The target is the ATP-dependent Clp protease adapter protein ClpS, from Actinomycetes.

Target sequence: MGPVSGTAPVELERPETDDVVLPDTPWITIVWNDPINLMSYVTYVFQTYFSYPRKKAEKLMMDVHKRGKAIVSSGSREEMERDVEAMHSYGLWATLEKSGKGGRGGRGGDGKSGDV

Starting minibinder: DDDERFERLMEELDELSERLFKKLFKRIRKRYRHKGPHDPEEWRRAVREFFREFREKFKEEIEKIIKRYRRENDDDDNEELIEDLFKWFLYPI

A model of the two together, with the target as the first chain:
């Protein structure tokens, strides 16, 4: 039962209303500091899985190192479940949470320190 | 000029680490088959073991790269640069 769509727009999540569809609080993937991993390895994972440029991947890694955690992506619940599973498959400590802030660009917006 | 050489050194070290990460991680996945480990803690323990091996292998390879870099730069011996690079690439998160 894997997450499927990396980009599926689910504009049908609340089709009952004719109002402007307000963005739900987006879901986020948080990577936590876990000293079994190396700074260079965490950077590598962010570059490899998310295809982030090195500068962004290093910024997110430094957030994990210095602040204990980083928001590495944001989006739908299904997308973030997929991201969390991917982080686990790389051996990183990651969790899924519902964010209190809407995305501004969906992903890097919430990991603002990491989007460029 | 020094910045350019340093950037090339960093690129070589990145390529080395990426190659080692891919190789060692493929090996750990093969050990646990395609299903992954039954226990996340066992998986994390295997990853920790794998990083111990990575540190040793990376140290051997990085010393060769740095020695070549120093020879090309006319004996400008920079022990602190080397230690900083080791720490940067080998620092636990």
């Amino acid at each position: 039962m894997g997450p499927v769509s990396g980009t599926a727009p689910v504009e049908l999540e609340r089709p009952e209303t004719d109002d402007v569809v307000l963005p739900d609080t987006p879901w986020i993937t948080i990577v936590w500091n876990d000293p079994i991993n190396l700074m260079s390895y965490v950077t590598y994972v962010f570059q490899t899985y998310f295809s982030y440029p090195r500068k962004k991947a290093e910024k997110l890694m430094m957030d994990v190192h210095k602040r204990g955690k980083a928001i590495v992506s944001s989006g739908s619940r299904e997308e973030m479940e997929r991201d969390v599973e991917a982080m686990h498959s790389y051996g990183l400590w990651a969790t899924l949470e519902k964010s209190g802030k809407g995305g501004r660009g969906g992903r890097g917006g919430d990991g603002k320190s990491g989007d460029v | 000029d020094d910045d350019e050489r340093f950037e090339r050194l960093m690129e070589e070290l990145d390529e080395l680490s990426e190659r080692l990460f891919k190789k060692l991680f493929k090996r750990i996945r093969k050990r646990y088959r395609h299903k992954g480990p039954h226990d996340p803690e066992e998986w994390r323990r295997a990853v920790r073991e794998f990083f111990r091996e990575f540190r040793e292998k990376f140290k051997e390879e990085i010393e060769k790269i740095i020695k070549r870099y120093r020879r090309e730069n006319d004996d400008d011996d920079n022990e602190e640069l080397i230690e900083d690079l080791f720490k940067w690439f080998l620092y636990p998160i």

All structures here were computed, and every change in binding reflects a model's assessment of the predicted interface rather than a measurement.

## Mutant 1: Pro92 and Ile93

The binder's tail received glycine in place of Pro92 and glutamate in place of Ile93. Pro92 only brushed the target, whereas Ile93 nestled among target residues including Met39, Val42, Met61 and Val64 and hydrogen-bonded through its backbone to Asn33, Asn37 and His65. Predicted binding was weaker, and the complex could not be placed reliably. A charge probably suited this greasy pocket poorly, and glycine may have loosened the tail.

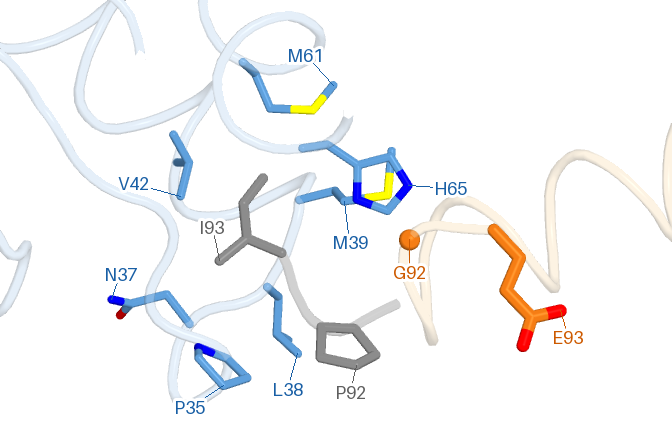
Glu93 and Gly92 overlaid on the parent's pose near the target's Asn37, Met39, Val42 and Met61, with old side chains gray, new ones orange and target residues blue. Here and below, any dashes link polar atoms that lie close in one sampled model; a bond that most other predictions lack is treated as absent in the text.

## Mutant 2: Phe21 and Arg48

Methionine went in place of Phe21, which lay against the target's Ser40, Tyr41 and Tyr44, and aspartate in place of Arg48, which rested on the target's Ile36. The pair weakened predicted binding and left the pose uncertain. Losing the ring could have mattered, as could putting an acid near the target's Asp34.

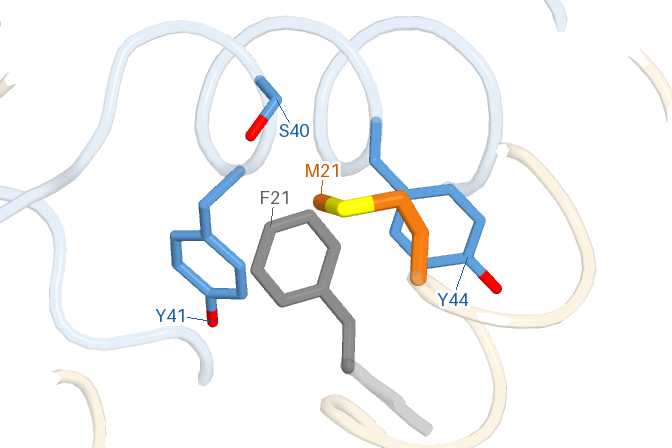
Methionine in place of Phe21, with the target's Ser40, Tyr41 and Tyr44.

## Mutant 3: Lys22 and Tyr91

This mutant had arginine in place of Lys22, which leaned on the target's Tyr44, and alanine in place of Tyr91, which touched the target's Met39 and shared a backbone hydrogen bond with it. Predicted binding was stronger, making this the parent. Ala91 kept both interactions, so the ring seemed dispensable. Arg22 only grazed Tyr44, while the binder's Phe50 gained contact with the target's Tyr41.

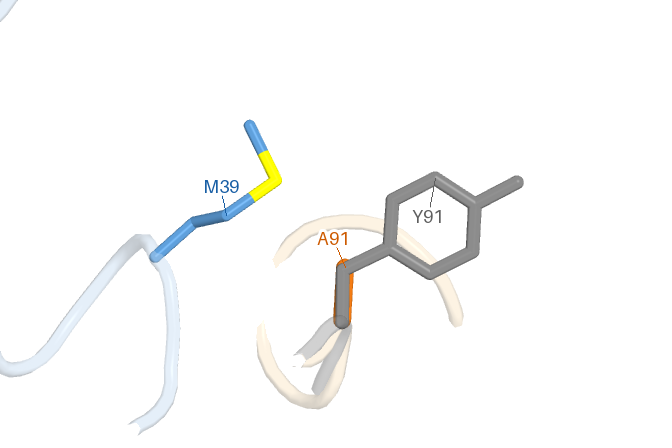
Alanine in place of Tyr91, beside the target's Met39.

## Mutant 4: Phe21 and Phe54

Isoleucine was put in place of Phe21, on the target's Ser40, Tyr41 and Tyr44, and alanine in place of Phe54, on the target's Leu38. Predicted binding became much weaker, with no dependable pose. Removing both rings plausibly stripped packing from two helices at once.

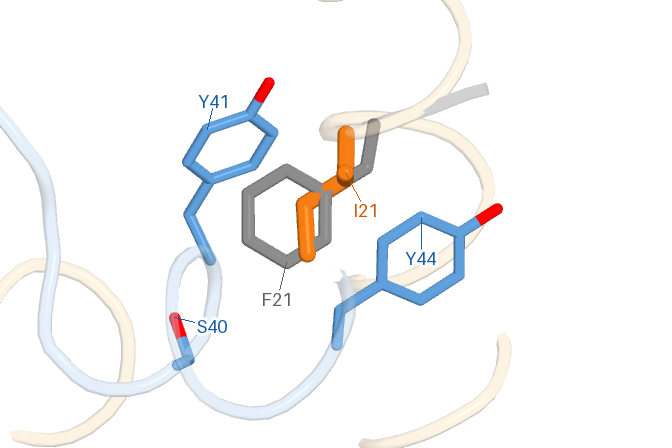
Isoleucine in place of Phe21, near the target's Ser40, Tyr41 and Tyr44.

## Mutant 5: Glu18 and Phe54

Next came aspartate in place of Glu18, which lay on the target's Tyr44, and tryptophan in place of Phe54, the neighbor of the target's Leu38. The result was far weaker predicted binding and an unresolved pose. Aspartate is shorter and less suited to helices, and tryptophan may have been too bulky.

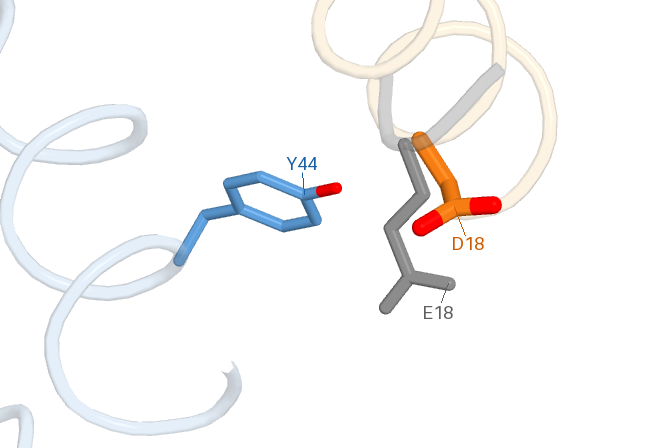
Aspartate in place of Glu18, with the target's Tyr44.

## Mutant 6: Arg22 and Phe54

Tryptophan in place of Phe54, by the target's Leu38, was now paired with tyrosine in place of Arg22, which skimmed the target's Tyr44. Predicted binding was weaker. Tyr22 made a backbone hydrogen bond to Tyr44, but Trp54 found no stable contact, and the binder's Phe25, Phe50 and Phe51 each lost one. The larger ring may have disturbed the surrounding packing.

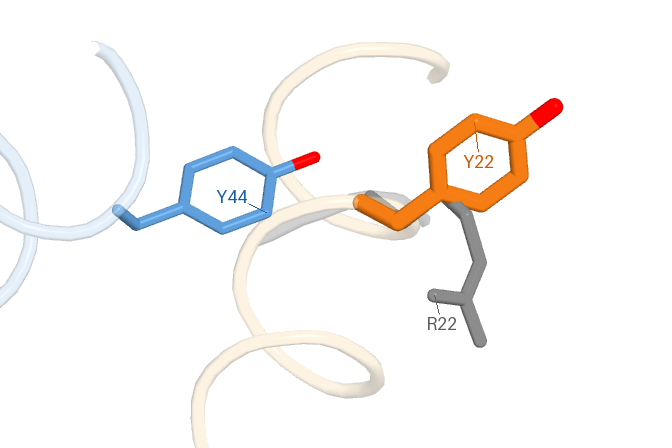
Tyrosine in place of Arg22, beside the target's Tyr44.

## Mutant 7: Trp43 and Leu90

The substitutions were phenylalanine in place of Trp43 and asparagine in place of Leu90, residues that lightly touched the target's His88 and Leu38, respectively. With stronger predicted binding, this became the parent. Phe43 settled against the target's Gly91, perhaps because a smaller ring could approach the backbone more closely. Asn90 remained peripheral.

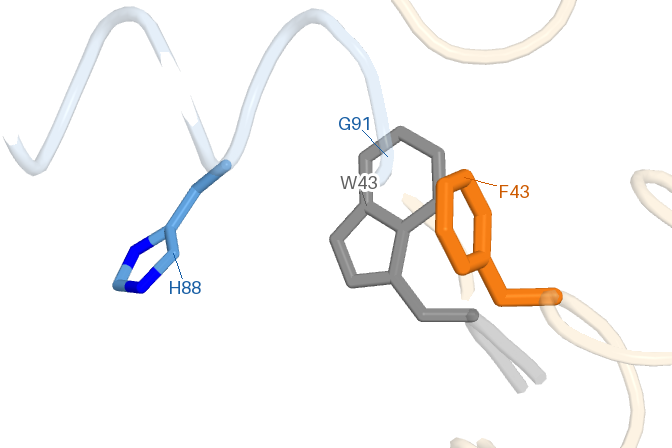
Phenylalanine in place of Trp43, with the target's His88 and Gly91.

## Mutant 8: Met10 and Phe25

Glutamate went in place of Met10, which had no consistent target contact, and alanine in place of Phe25, which covered the target's Ser89 and Tyr90. Predicted binding strengthened, and both were carried forward. Glu10 stayed off the target, and Ala25 still touched Tyr90. The binder's Leu24 and Ile28 now reached the target's Tyr41 and Tyr90, respectively, and its Arg29 hydrogen-bonded to Ser89, although Glu18 and Phe50 lost contacts. Trimming the ring probably let the first helix sit closer.

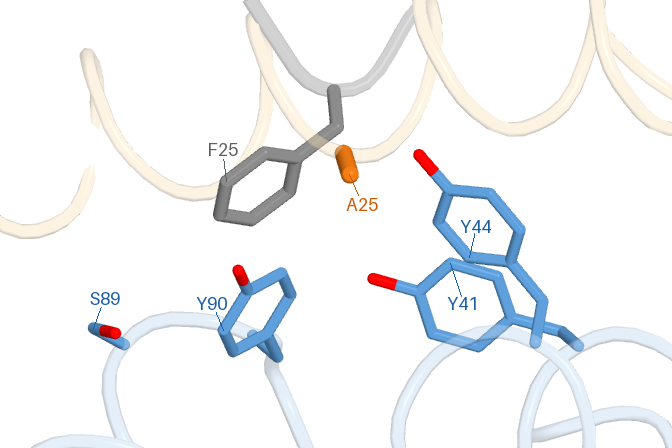
Alanine in place of Phe25, near the target's Tyr41, Ser89 and Tyr90.

## Mutant 9: Arg29 and Arg55

This mutant carried leucine in place of Arg29, which hydrogen-bonded to the target's Ser89 and Tyr90, and phenylalanine in place of Arg55, which brushed the target's Leu38. Predicted binding was much weaker, and no trustworthy pose emerged. Hydrophobic groups may have suited these sites poorly, though either substitution could have been responsible.

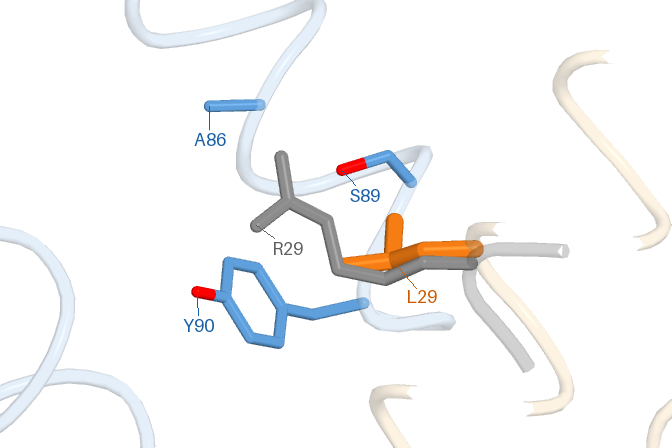
Leucine in place of Arg29, overlaid on the parent's pose by the target's Ser89 and Tyr90.

## Mutant 10: Tyr32 and Phe89

Glycine was put in place of Tyr32, which hydrogen-bonded to the target's Glu85 and lay along His88 and Ser89. Tryptophan went in place of Phe89, whose backbone bonded to the target's Ser40. Predicted binding was essentially unchanged, so the parent stayed. Gly32 lost contact, while Trp89 kept the backbone bond and reached the target's Leu38, which the binder's Phe21 also gained and Phe54 lost. A gain and a loss may have cancelled.

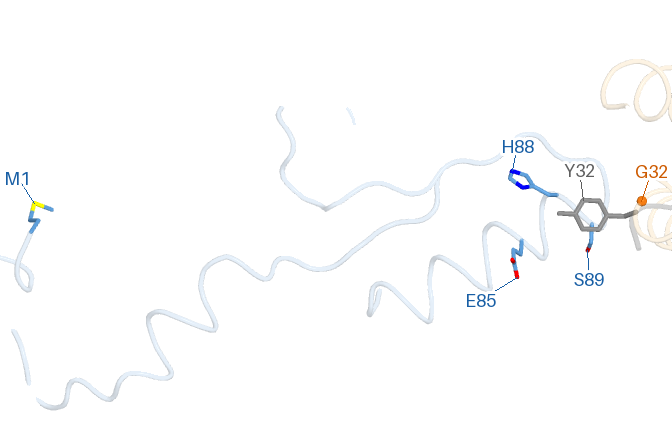
Glycine in place of Tyr32, with the target's Glu85, His88 and Ser89.

## Mutant 11: Arg44 and Phe54

Asparagine stood in place of Arg44, which formed a salt bridge with the target's Asp34 and touched Ile36, and isoleucine in place of Phe54, on the target's Leu38. Far weaker predicted binding followed. Asn44 kept Ile36 but not the salt bridge, Ile54 had no lasting contact, and the binder's Tyr32 left the target's Glu85 and His88. The damage apparently spread beyond the substituted sites.

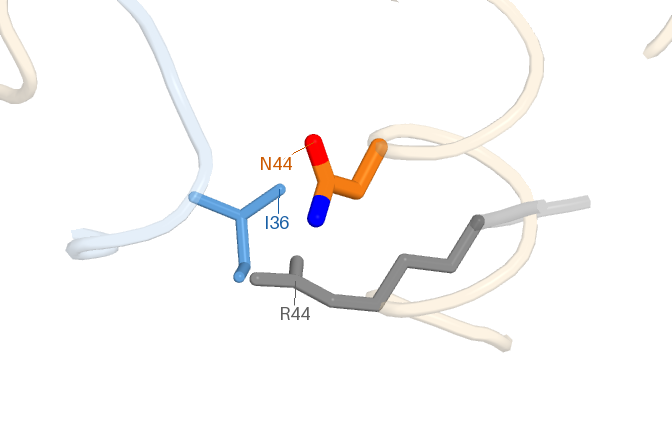
Asparagine in place of Arg44 beside the target's Ile36, with the parent overlaid on the mutant's pose.

## Mutant 12: Ile28 and Arg44

Here leucine went in place of Ile28, which rested on the target's Tyr90, and glutamine in place of Arg44, the partner of the target's Asp34. Predicted binding was again much weaker. Leu28 made only glancing contacts, Gln44 retained only the target's Ile36, and the binder's Tyr32 lost Glu85 and His88, though its Pro37 reached the latter. Two neutral replacements with similar consequences suggested that the charge at position 44 helped orient this parent.

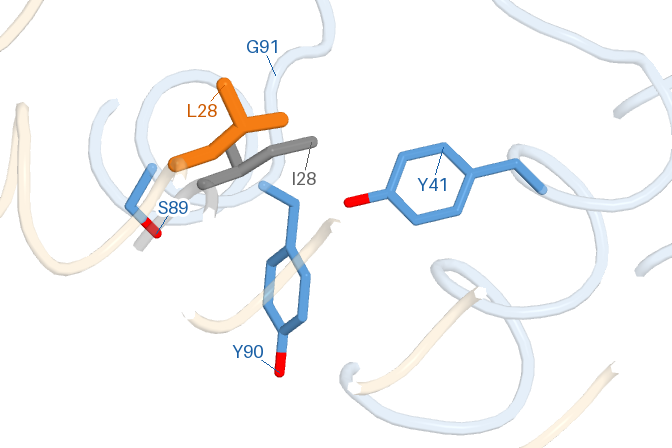
Leucine in place of Ile28, among the target's Tyr41, Ser89, Tyr90 and Gly91.

## Mutant 13: Tyr32 and Phe89

The binder received glutamine in place of Tyr32, on the target's Glu85, His88 and Ser89, and aspartate in place of Phe89, backbone-bonded to the target's Ser40. Predicted binding weakened. Gln32 bonded to the His88 backbone and Asp89 kept the Ser40 bond, but the binder's Arg29 and Phe43 lost the target's Tyr90 and Gly91, respectively. Hydrogen bonds seemingly could not make up for two rings.

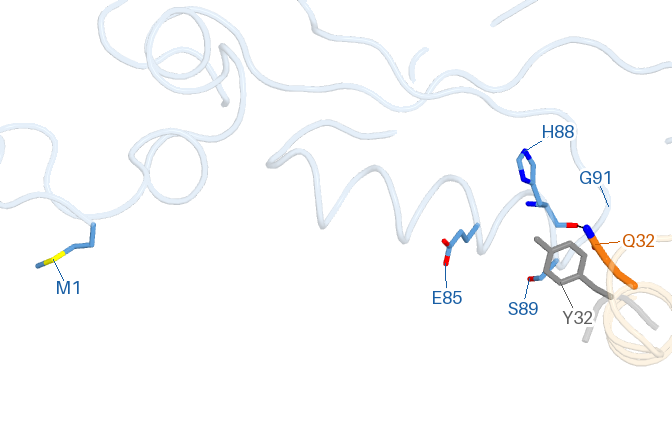
Glutamine in place of Tyr32, near the target's Glu85, His88 and Ser89.

## Mutant 14: Arg29 and Phe89

Glutamate in place of Arg29, which bonded to the target's Ser89 and Tyr90, accompanied tryptophan in place of Phe89, at the target's Ser40. Predicted binding came out stronger, giving a new parent. Glu29 only grazed Ser89, so the arginine's bonds were not essential. Trp89 kept its backbone bond and again took over the target's Leu38 from the binder's Phe54. That packing may have paid off now that Tyr32 was retained, although Glu29 could also have contributed.

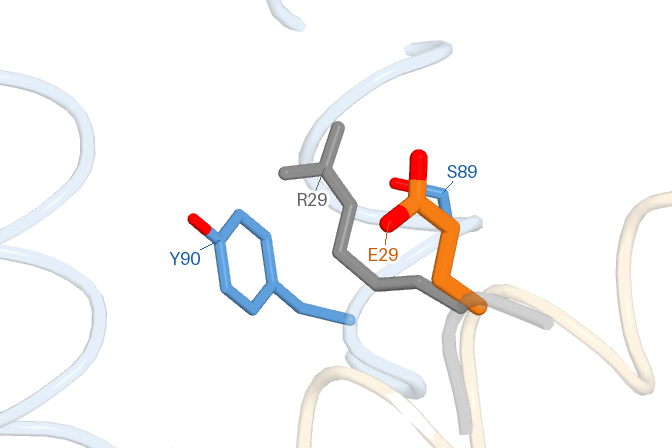
Glutamate in place of Arg29, with the target's Ser89 and Tyr90.

## Mutant 15: Phe21 and Ile28

Histidine went in place of Phe21, against the target's Ser40, Tyr41 and Tyr44, and serine in place of Ile28, against the target's Tyr90. The mutant showed weaker predicted binding. Both kept those neighbors and added hydrogen bonds, His21 to Ser40 and Ser28 to the target's Ser89 backbone, but the binder's Tyr32 lost the target's Glu85 and His88. Despite a few new contacts elsewhere, smaller polar groups probably covered the tyrosines less well.

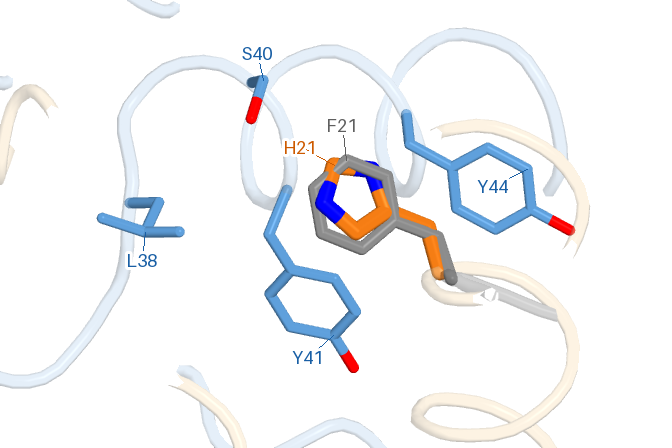
Histidine in place of Phe21, beside the target's Ser40, Tyr41 and Tyr44.

## Mutant 16: Phe21 and Pro92

This mutant had proline in place of Phe21, on the target's Ser40, Tyr41 and Tyr44, and isoleucine in place of Pro92, which skirted the target's Pro35, Asn37, Leu38, Met39 and His65. Predicted binding was far weaker, without a credible pose. Proline likely distorted the first helix, while the tail may have lost useful rigidity.

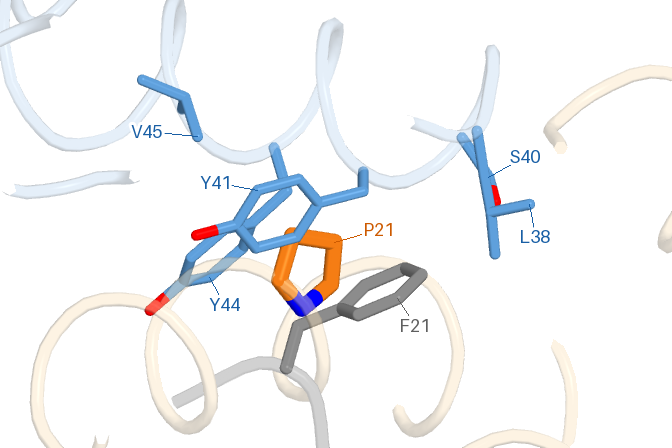
Proline in place of Phe21, overlaid on the parent's pose near the target's Ser40, Tyr41 and Tyr44.

## Mutant 17: Glu18 and Phe21

Lysine was put in place of Glu18, which just reached the target's Tyr44, and tyrosine in place of Phe21, on the target's Ser40, Tyr41 and Tyr44. Together they gave weaker predicted binding. Lys18 still brushed Tyr44, and Tyr21 kept the packing and added a hydrogen bond to Ser40. The contacts did not explain the decline.

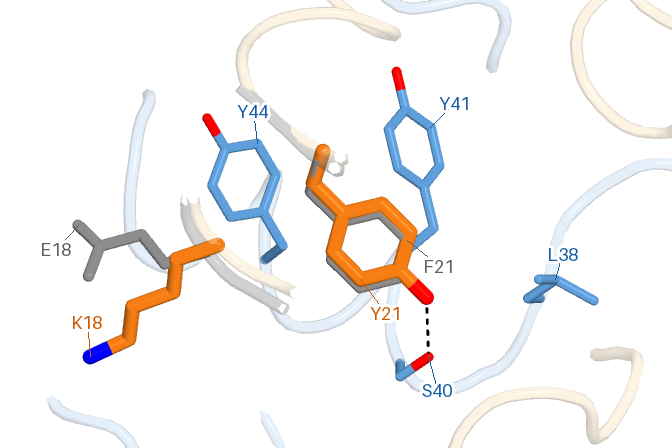
Tyrosine in place of Phe21 and lysine in place of Glu18, with the target's Ser40, Tyr41 and Tyr44.

## Mutant 18: Asp14 and Phe51

Glutamate went in place of Asp14, by now only faintly touching the target's Arg54, and methionine in place of Phe51, which lay across the target's Ile36, Asn37, Leu38 and Tyr41. Predicted binding was stronger, and this became the parent. Glu14 formed a salt bridge with Arg54, presumably helped by its extra length. Met51 touched only Ile36 and Asn37, and its own contribution was unclear.

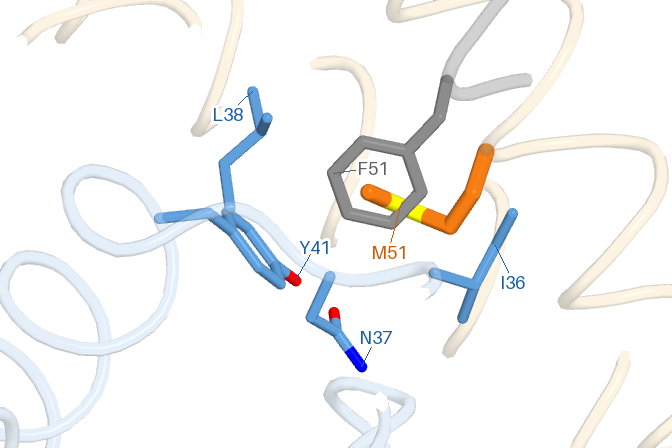
Methionine in place of Phe51, near the target's Ile36, Asn37, Leu38 and Tyr41.

## Mutant 19: Phe21 and Arg55

Methionine stood in place of Phe21, on the target's Ser40, Tyr41 and Tyr44, and isoleucine in place of Arg55, which now bonded to the backbone of the target's Pro35 and Ile36 and rested on Leu38. Predicted binding was weaker. Met21 kept the same neighbors and Ile55 kept Leu38, but the hydrogen bonds vanished and contacts shifted along the first two helices. Isoleucine's inability to donate side-chain hydrogen bonds was a plausible cause, as was the missing ring.

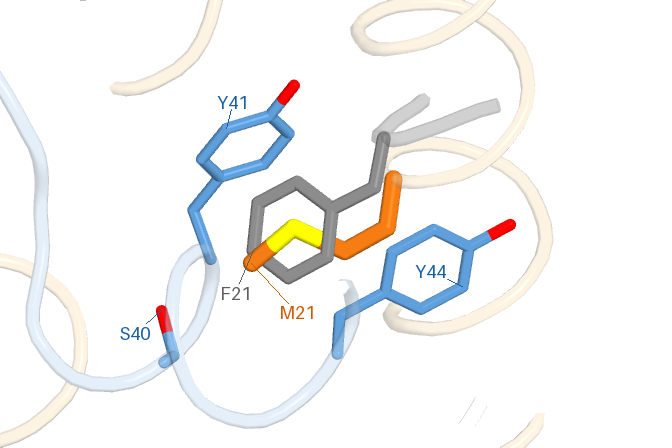
Methionine in place of Phe21, against the target's Ser40, Tyr41 and Tyr44.

## The design and its target

Mutant 18 was the best overall, with a confidently modelled interface and far stronger predicted binding than the starting design. It combined the substitutions of mutants 3, 7, 8, 14 and 18.

Final sequence: DDDERFERLEEELEELSERLFRKLAKRIEKRYRHKGPHDPEEFRRAVREFMREFREKFKEEIEKIIKRYRRENDDDDNEELIEDLFKWWNAPI

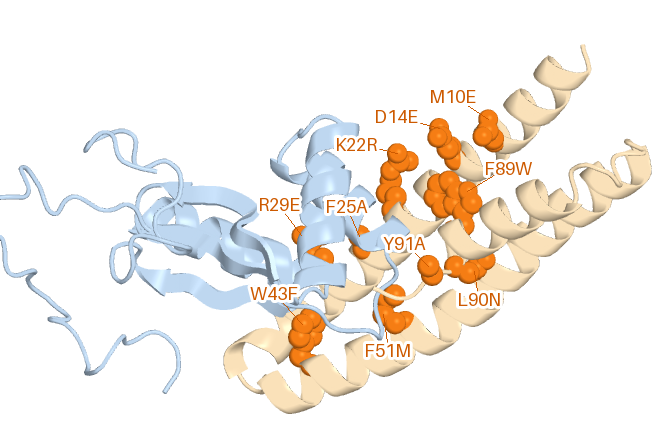
The whole final complex, with the target pale blue, the binder pale orange and side chains that differ from the start as orange spheres.

The predictions favored a hydrophobic binder terminus, Ile93, in the target's Met39, Val42, Met61 and Val64 pocket, preceded by Pro92 and secured by backbone hydrogen bonds. Alanine sufficed at binder position 91. Nearby, the binder's Trp88 covered the target's Met39, Ser40 and Met61, and Trp89 met Ser40.

Along the first helix, they favored Phe21 against the target's Tyr41 and Tyr44, a small residue at 25 beside Ile28 over the target's Tyr90, and Tyr32 reaching the target's Glu85. Charged partners suited the edges: Glu14 for the target's Arg54, Arg55 for the backbone of the target's Pro35 and Ile36, and an arginine for the target's Asp34, first Arg44 and finally Arg48.

Because substitutions always came in pairs, these preferences remained inferences. Still, every mutant that replaced the binder's Phe21, Ile28, Arg44, Phe54, Arg55 or Pro92 had weaker predicted binding. The predictions also argued against charge in the terminal pocket, proline within the first helix, and trading hydrophobic packing for extra hydrogen bonds.